A binder for this CopG family transcriptional regulator from bacteria faces a mixed chemical problem. The site presents a strand edge whose backbone needs hydrogen-bond partners, a nonpolar surface beside it, and charged groups around the rim. Every structure and binding outcome described here was predicted by computation, and none was measured.

The target sequence: MQTLHQMPATTDMEVTSIRLERELKEKLKELAGGQGYQALIRGVLWDYIDQRQTSPTQKRISPEQIRASVTATAQRNESCALTGKSIRSQESMLLGLTTNGDWVPLSVGSF

The starting minibinder, 71 residues long: SNSYRAGGVEWRFELPPGASAREKARAAAEFIYSFIRLQRRFPGMISRREFEEILRAAIAIYEMFLREARQ

Predicted starting complex, target first:
């Protein structure tokens, strides 16, 4: 039985060139360490895509799954992970840390 | 639960009821680890100044719990 795994076949990858500020590239190399900064960049870009594909109908979490929170200011429209309430850009909000180690947006007063 | 304020930024983390000092230190360490990674997931939602203030306060709280665990 073949185990399904995330593997980039050479035919599924393409080379794309972008210009990066020297300082940004150097900081990315430092953060990536032995991992390689290209892999770090790909991970960051996939995280960004996943973030933007968040659906308003996404299953909500429960309050028991929040173990910490930090106040924040929204930089784009978000949806509260507990209630589904809209959070508009520049609005005060919370970022909640889930038991899975993920940060999720929360509206003020939801928690 | 516990609420902590540093430099005008409020944050909190929940500790289990009756947590030992060692358990509190572990929770603080887990928060610090996760908080350092937060900027990657939600860039710009916490200013650099606020990030540094929260991180400094969390480290101080972690060290306080470690001292309690030594007693």
């Amino acid at each position: 039985m073949q185990t399904l795994h995330q593997m980039p076949a050479t035919t599924d990858m393409e080379v794309t060139s972008i210009r990066l500020e020297r300082e940004l590239k150097e900081k990315l190399k430092e953060l990536a360490g032995g991992q390689g900064y290209q892999a770090l960049i790909r991970g960051v870009l996939w995280d960004y895509i996943d973030q933007r594909q968040t659906s308003p109908t996404q299953k909500r979490i429960s309050p028991e799954q929040i173990r910490a929170s930090v106040t924040a200011t929204a930089q784009r429209n978000e949806s509260c992970a507990l209630t589904g309430k809209s959070i508009r850009s520049q609005e005060s909000m919370l970022l909640g840390l889930t038991t899975n180690g993920d940060w999720v947006p929360l509206s003020v007063g939801s928690f | 639960s516990n609420s902590y304020r540093a430099g005008g930024v409020e944050w909190r983390f929940e500790l289990p009821p009756g947590a030992s000092a060692r358990e509190k230190a572990r929770a603080a360490a887990e928060f610090i680890y996760s908080f350092i990674r937060l900027q990657r997931r939600f860039p710009g939602m916490i200013s650099r100044r606020e990030f540094e203030e929260i991180l400094r306060a969390a480290i101080a709280i972690y060290e306080m719990f470690l001292r309690e665990a030594r007693q």

In the starting model, binder residues 10 to 14 paired with the target's strand from Arg67 to Thr71. The binder's first helix lay over the target's Trp103, and the following loop reached toward its Leu95 and Thr73. Each mutant was made from the best design so far, the incumbent, and compared with it.

P43H was predicted to leave the binder about as potent as the starting design. The loop proline had only grazed the target's Gln75, whereas the histidine formed a backbone hydrogen bond with the target's Arg76. The pose shifted as well, trading some nonpolar contacts for others, so gains and losses may have cancelled. Proline stayed.

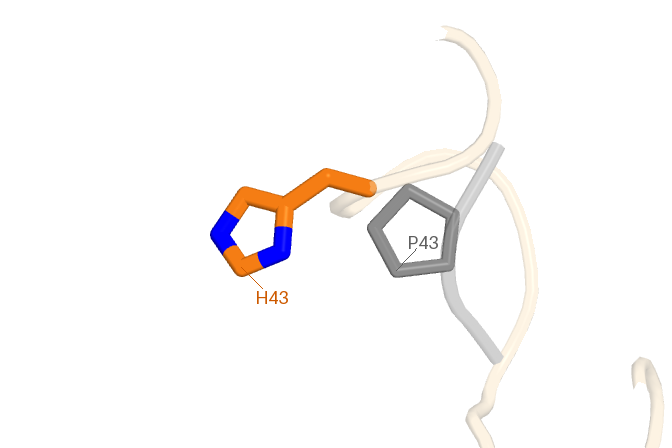
Close-up of P43H, with the old side chain gray and the new one orange; target residues, blue in these views, are here too distant to be drawn. In every panel, a dashed line is a polar contact in that particular model; the text follows the consensus of the predictions, so the two can differ.

According to the prediction, E14N made the binder better at holding the target. Just past the pairing strand, the glutamate had bonded backbone to backbone with the target's Arg67 and rested against it. Asparagine kept those contacts and added a hydrogen bond to the backbone of the target's Ile66, plausibly because an amide can donate where a carboxylate cannot. The pose also moved: the binder's Arg41 gained a salt bridge to the target's Asp102, and packing around the target's Leu95 was rearranged, so the new bond may be only part of the explanation. This mutant became the incumbent.

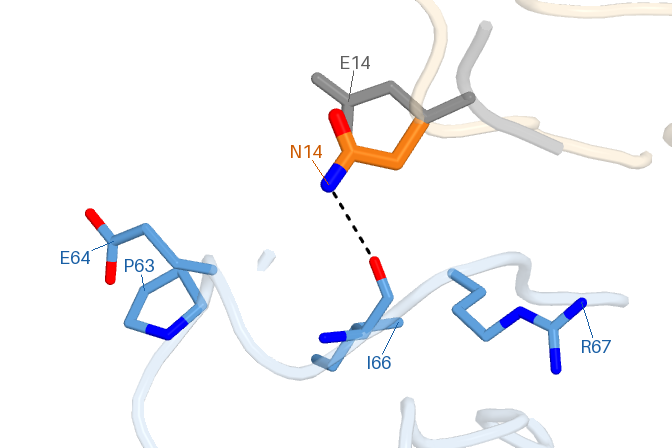
E14N with the target's Pro63, Glu64, Ile66 and Arg67.

Our calculations indicated that E50K disfavored complex formation. From the binder's second helix, glutamate had lain against the target's Ala72 and Thr73 and hydrogen-bonded to the latter's backbone. Lysine scarcely reached Thr73. Its ammonium group cannot accept a hydrogen bond, which probably cost the helix a tether, and glutamate was retained.

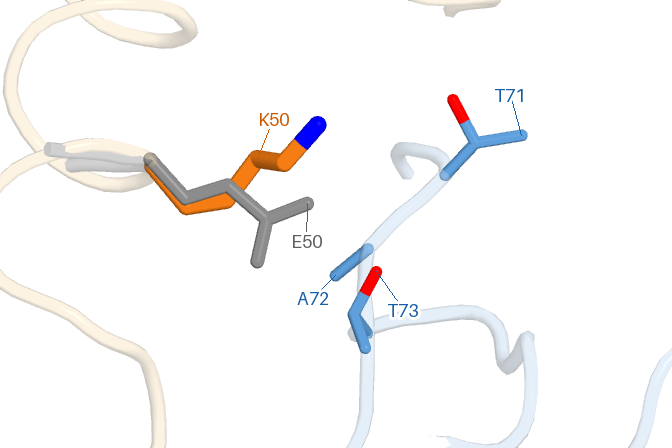
E50K beside the target's Thr71, Ala72 and Thr73.

S34T was likely a setback, by the model's account. The serine, in the first helix, had nestled against the target's Leu97 and Trp103. Threonine preserved the backbone hydrogen bond with Trp103 but lost the close packing, suggesting that its extra methyl group fitted poorly where the helix approached the target. It was not kept.

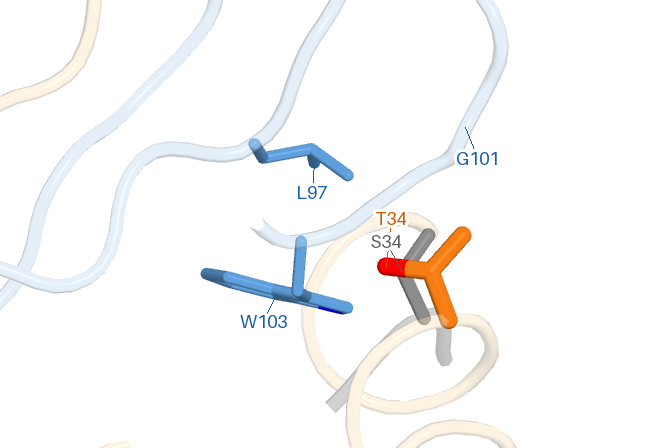
S34T with the target's Leu97, Gly101 and Trp103.

Mutant F42D showed a gain in predicted affinity. The loop phenylalanine had leaned on the target's Asp102 and Trp103, while aspartate instead formed a salt bridge with the target's Arg76. That pairing apparently outweighed the aromatic contact, along with the lost links from the binder's Arg41 and Pro43 to the target's Asp102 and Arg76, respectively. The incumbent now carried E14N+F42D.

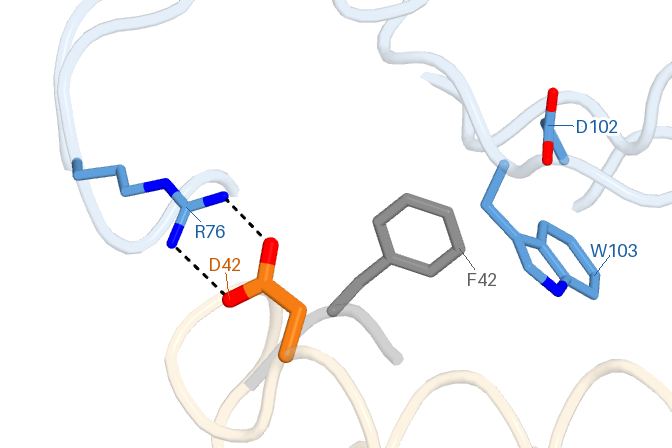
F42D among the target's Arg76, Asp102 and Trp103.

R37E left the modelled binder about as potent as the incumbent. Neither side chain at this first-helix position made lasting contact with the target, which presumably explains why even a charge reversal went unnoticed. Arginine remained.

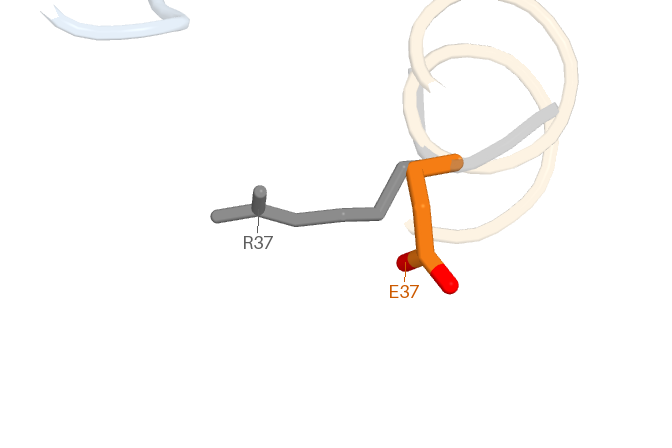
R37E, with no target residue near enough to draw.

By the prediction, I46Q made the binder worse at holding the target. The loop isoleucine had sat against the target's Leu95, but glutamine only brushed that leucine and the target's Gln75. A flexible polar amide was probably a poor replacement for a branched hydrocarbon on this surface, and the substitution was dropped.

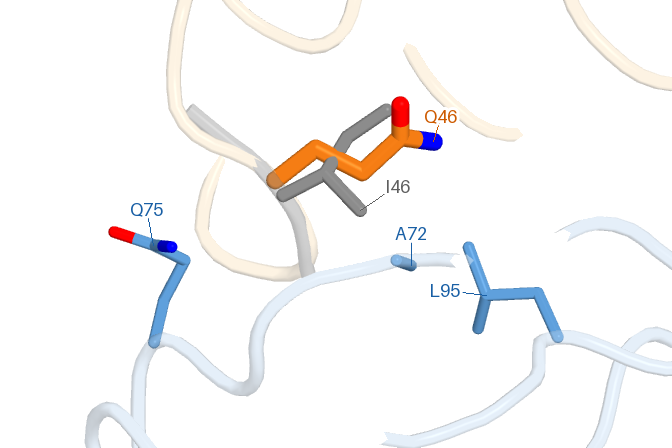
I46Q near the target's Ala72, Gln75 and Leu95.

The calculations indicated that F35Y worked against complex formation. Either ring, projecting from the first helix, touched the target's Trp103, so the contacts did not explain the loss. One possibility is that the added hydroxyl gave up water without finding a new partner. Phenylalanine stayed.

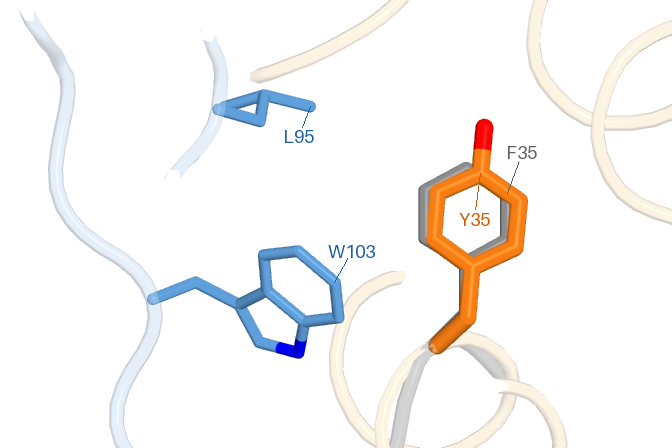
F35Y with the target's Leu95 and Trp103.

E50D was likely a wash in the model. The shorter acid surrendered glutamate's packing against the target's Ala72 and Thr73, and some hydrogen bonding to the latter, yet still bonded to the Thr73 backbone. Set beside the lysine result, this suggested that an acceptor for that backbone mattered more than side-chain length. The incumbent stood.

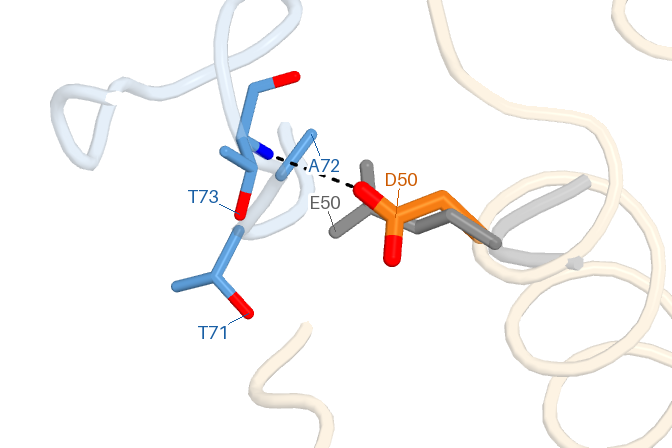
E50D beside the target's Thr71, Ala72 and Thr73.

Mutant I54M gave no clear change in computed affinity. Isoleucine in the second helix had contacted the target's Val70, and methionine extended that contact to Ala72. Meanwhile the binder's Phe31 exchanged the target's Val70 and Trp103 for its Arg67 and Leu97. The packing seemed merely redistributed, and isoleucine was retained.

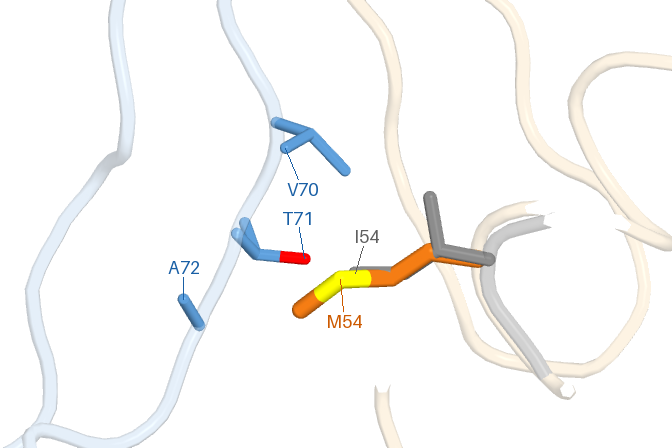
I54M, with the old binder laid onto the new pose, beside the target's Val70, Thr71 and Ala72.

R26E was predicted to leave potency much as it was. This first-helix position had no steady partner on the target as either arginine or glutamate, so there was apparently little to gain or lose. The substitution was not carried forward.

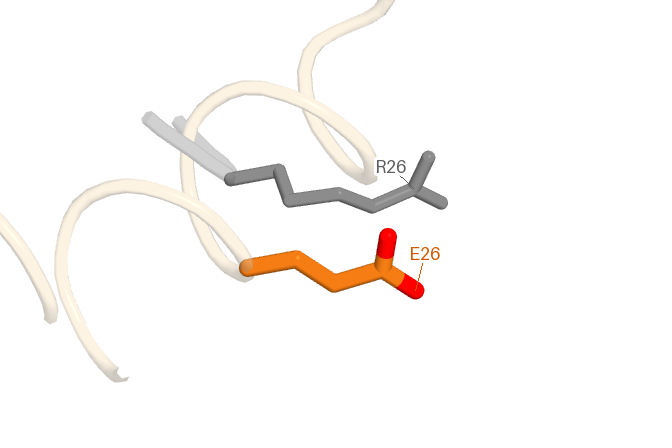
R26E, with no target residue within drawing range.

According to the prediction, F35L made the binder no better or worse at holding the target. Leucine met the target's Trp103, as phenylalanine had. Taken with the tyrosine mutant, this implied that a nonpolar side chain mattered here more than an aromatic ring. The incumbent was unchanged.

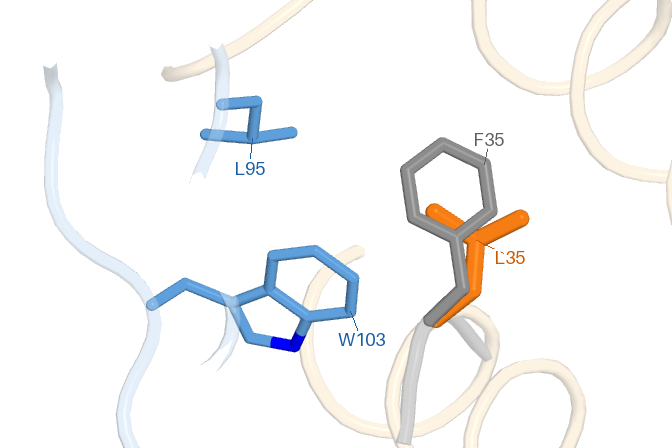
F35L with the target's Leu95 and Trp103.

Our calculations found E30R neutral toward complex formation. Glutamate in the first helix had formed a salt bridge with the target's Arg67, and the new arginine lay against that residue despite their like charges. Solvent screening and the added packing may have offset the repulsion. Glutamate stayed, although its salt bridge looked dispensable.

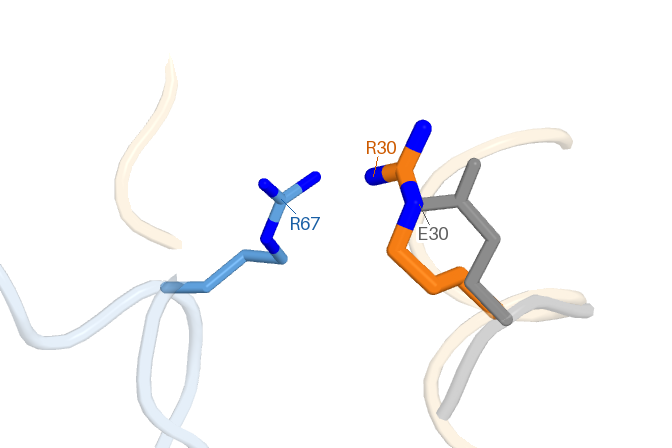
E30R next to the target's Arg67.

E10L was likely a wash for predicted binding. This strand position hydrogen-bonded to the target's Thr71 through its main chain, and leucine did so just as glutamate had. The side chain seemed to contribute little, and the substitution was not adopted.

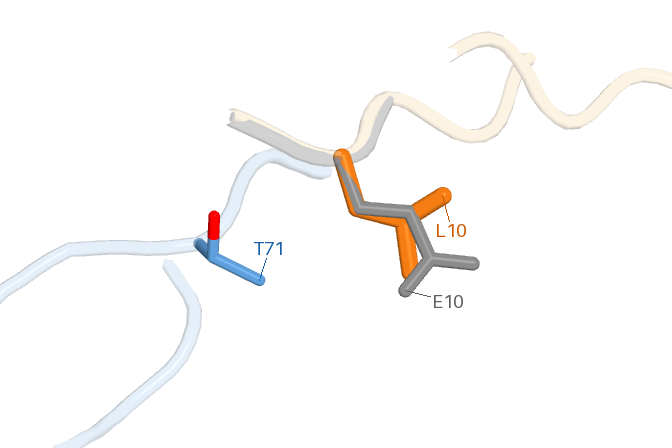
E10L with the target's Thr71.

Mutant I46Y showed a large loss in computed affinity. Tyrosine still contacted the target's Leu95, as isoleucine had, and the binder's neighboring Met45 even picked up the target's Trp103, Val104 and Pro105. The contacts alone did not account for the loss, though the bulky ring may have distorted the loop. Together with glutamine, it pointed to a preference for a compact aliphatic residue, and isoleucine remained.

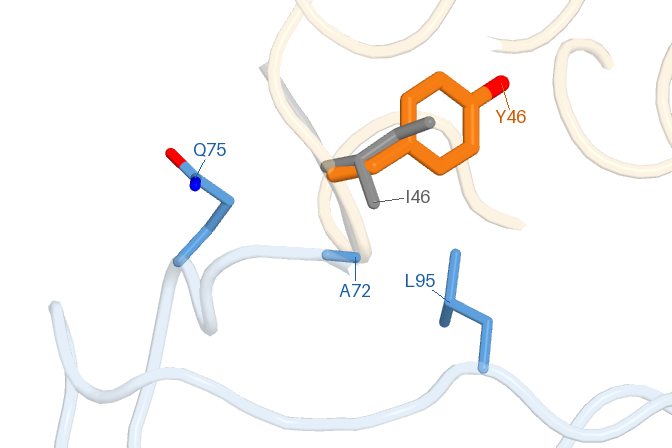
I46Y near the target's Ala72, Gln75 and Leu95.

R12K left the binder, as modelled, about equal in potency to the incumbent. Both residues paired with the target's Ser69 through the main chain. With the strand pairing and the positive charge preserved, little had changed chemically, and arginine was kept.

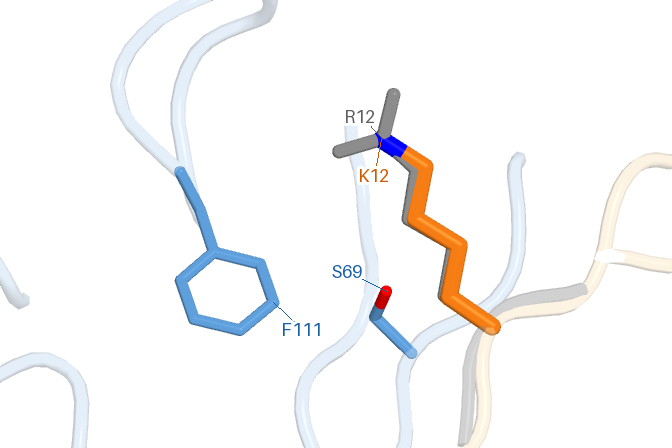
R12K with the target's Ser69 and Phe111.

In the prediction, W11R neither tightened nor loosened the binder's hold. Tryptophan on the pairing strand had rested against the target's Val70, and arginine did the same, presumably through its methylene groups. The indole ring therefore seemed unnecessary for that contact, but the incumbent stood.

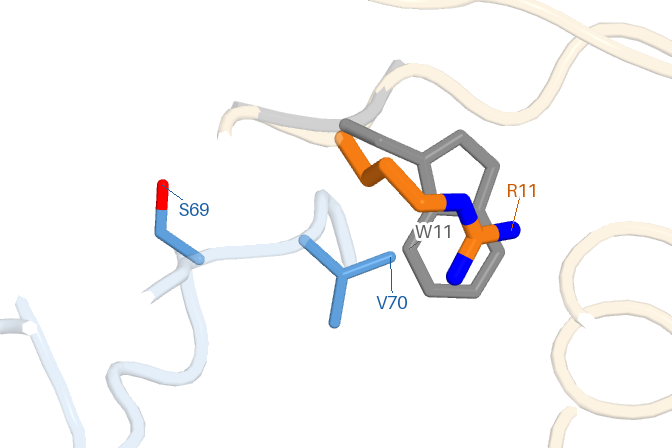
W11R beside the target's Ser69 and Val70.

Our calculations indicated that W11I favored complex formation. Isoleucine kept tryptophan's contact with the target's Val70, while the binder's Glu10 lost its backbone hydrogen bonding to the target's Thr71, so the contacts offered no obvious reason for the gain. Beta-branched residues generally suit strands, and isoleucine may have supported this one better than tryptophan or arginine did. The substitution joined the incumbent.

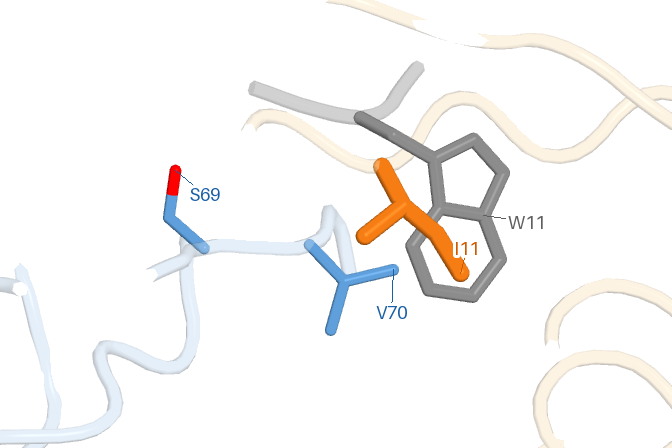
W11I beside the target's Ser69 and Val70.

F13Q was likely a wash, according to the model. Phenylalanine on the pairing strand had made only glancing contact with the target's Arg67 and Ala68, and glutamine did likewise. The ring apparently added little to the interface, and the incumbent was left as it was.

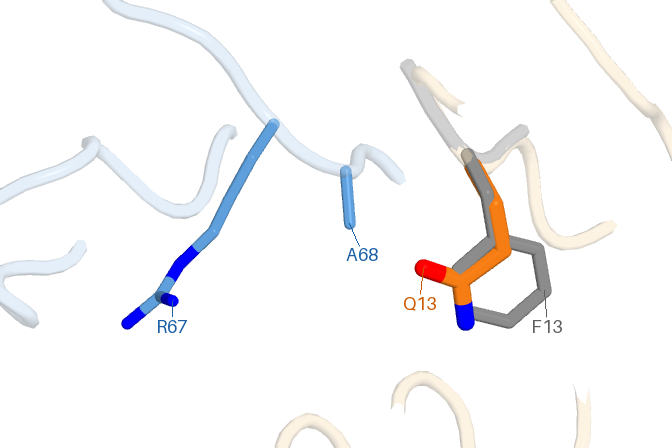
F13Q with the target's Arg67 and Ala68.

The best design of the series was W11I+E14N+F42D. Its predicted binding ranked far above that of the starting design, and its interface was modelled with confidence.

Its sequence: SNSYRAGGVEIRFNLPPGASAREKARAAAEFIYSFIRLQRRDPGMISRREFEEILRAAIAIYEMFLREARQ

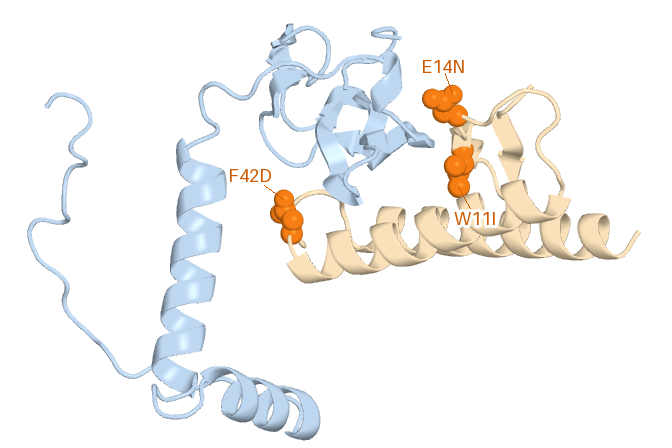
The whole final complex, with the target pale blue, the binder pale orange and the side chains that differ from the start as orange spheres.

The predictions favored a binder that paired its backbone, at positions 12 and 14, with the target's Ser69 and Arg67. Along that edge they preferred isoleucine at 11, against the target's Val70, and asparagine at 14, bonding to the backbone of the target's Ile66. The binder's Phe31, Ser34, Phe35 and Leu38 surrounded the target's Trp103, with a small residue preferred at 34 and a wholly nonpolar one at 35. Binder Met45 and Ile46 covered the target's Leu95, and binder Ile54 met its Val70. Acids were favored at binder position 42, which in the final model formed salt bridges with the target's Arg52 and Arg76, and at 50, where either acid reached the backbone of the target's Thr73.

Binder positions 10, 12, 13, 26, 30, 37, 43 and 54 each tolerated the substitution tried. The choices to avoid, by these predictions, were threonine's added branch at 34, a phenolic hydroxyl at 35, lysine at 50, and a polar amide or, above all, a bulky tyrosine at 46.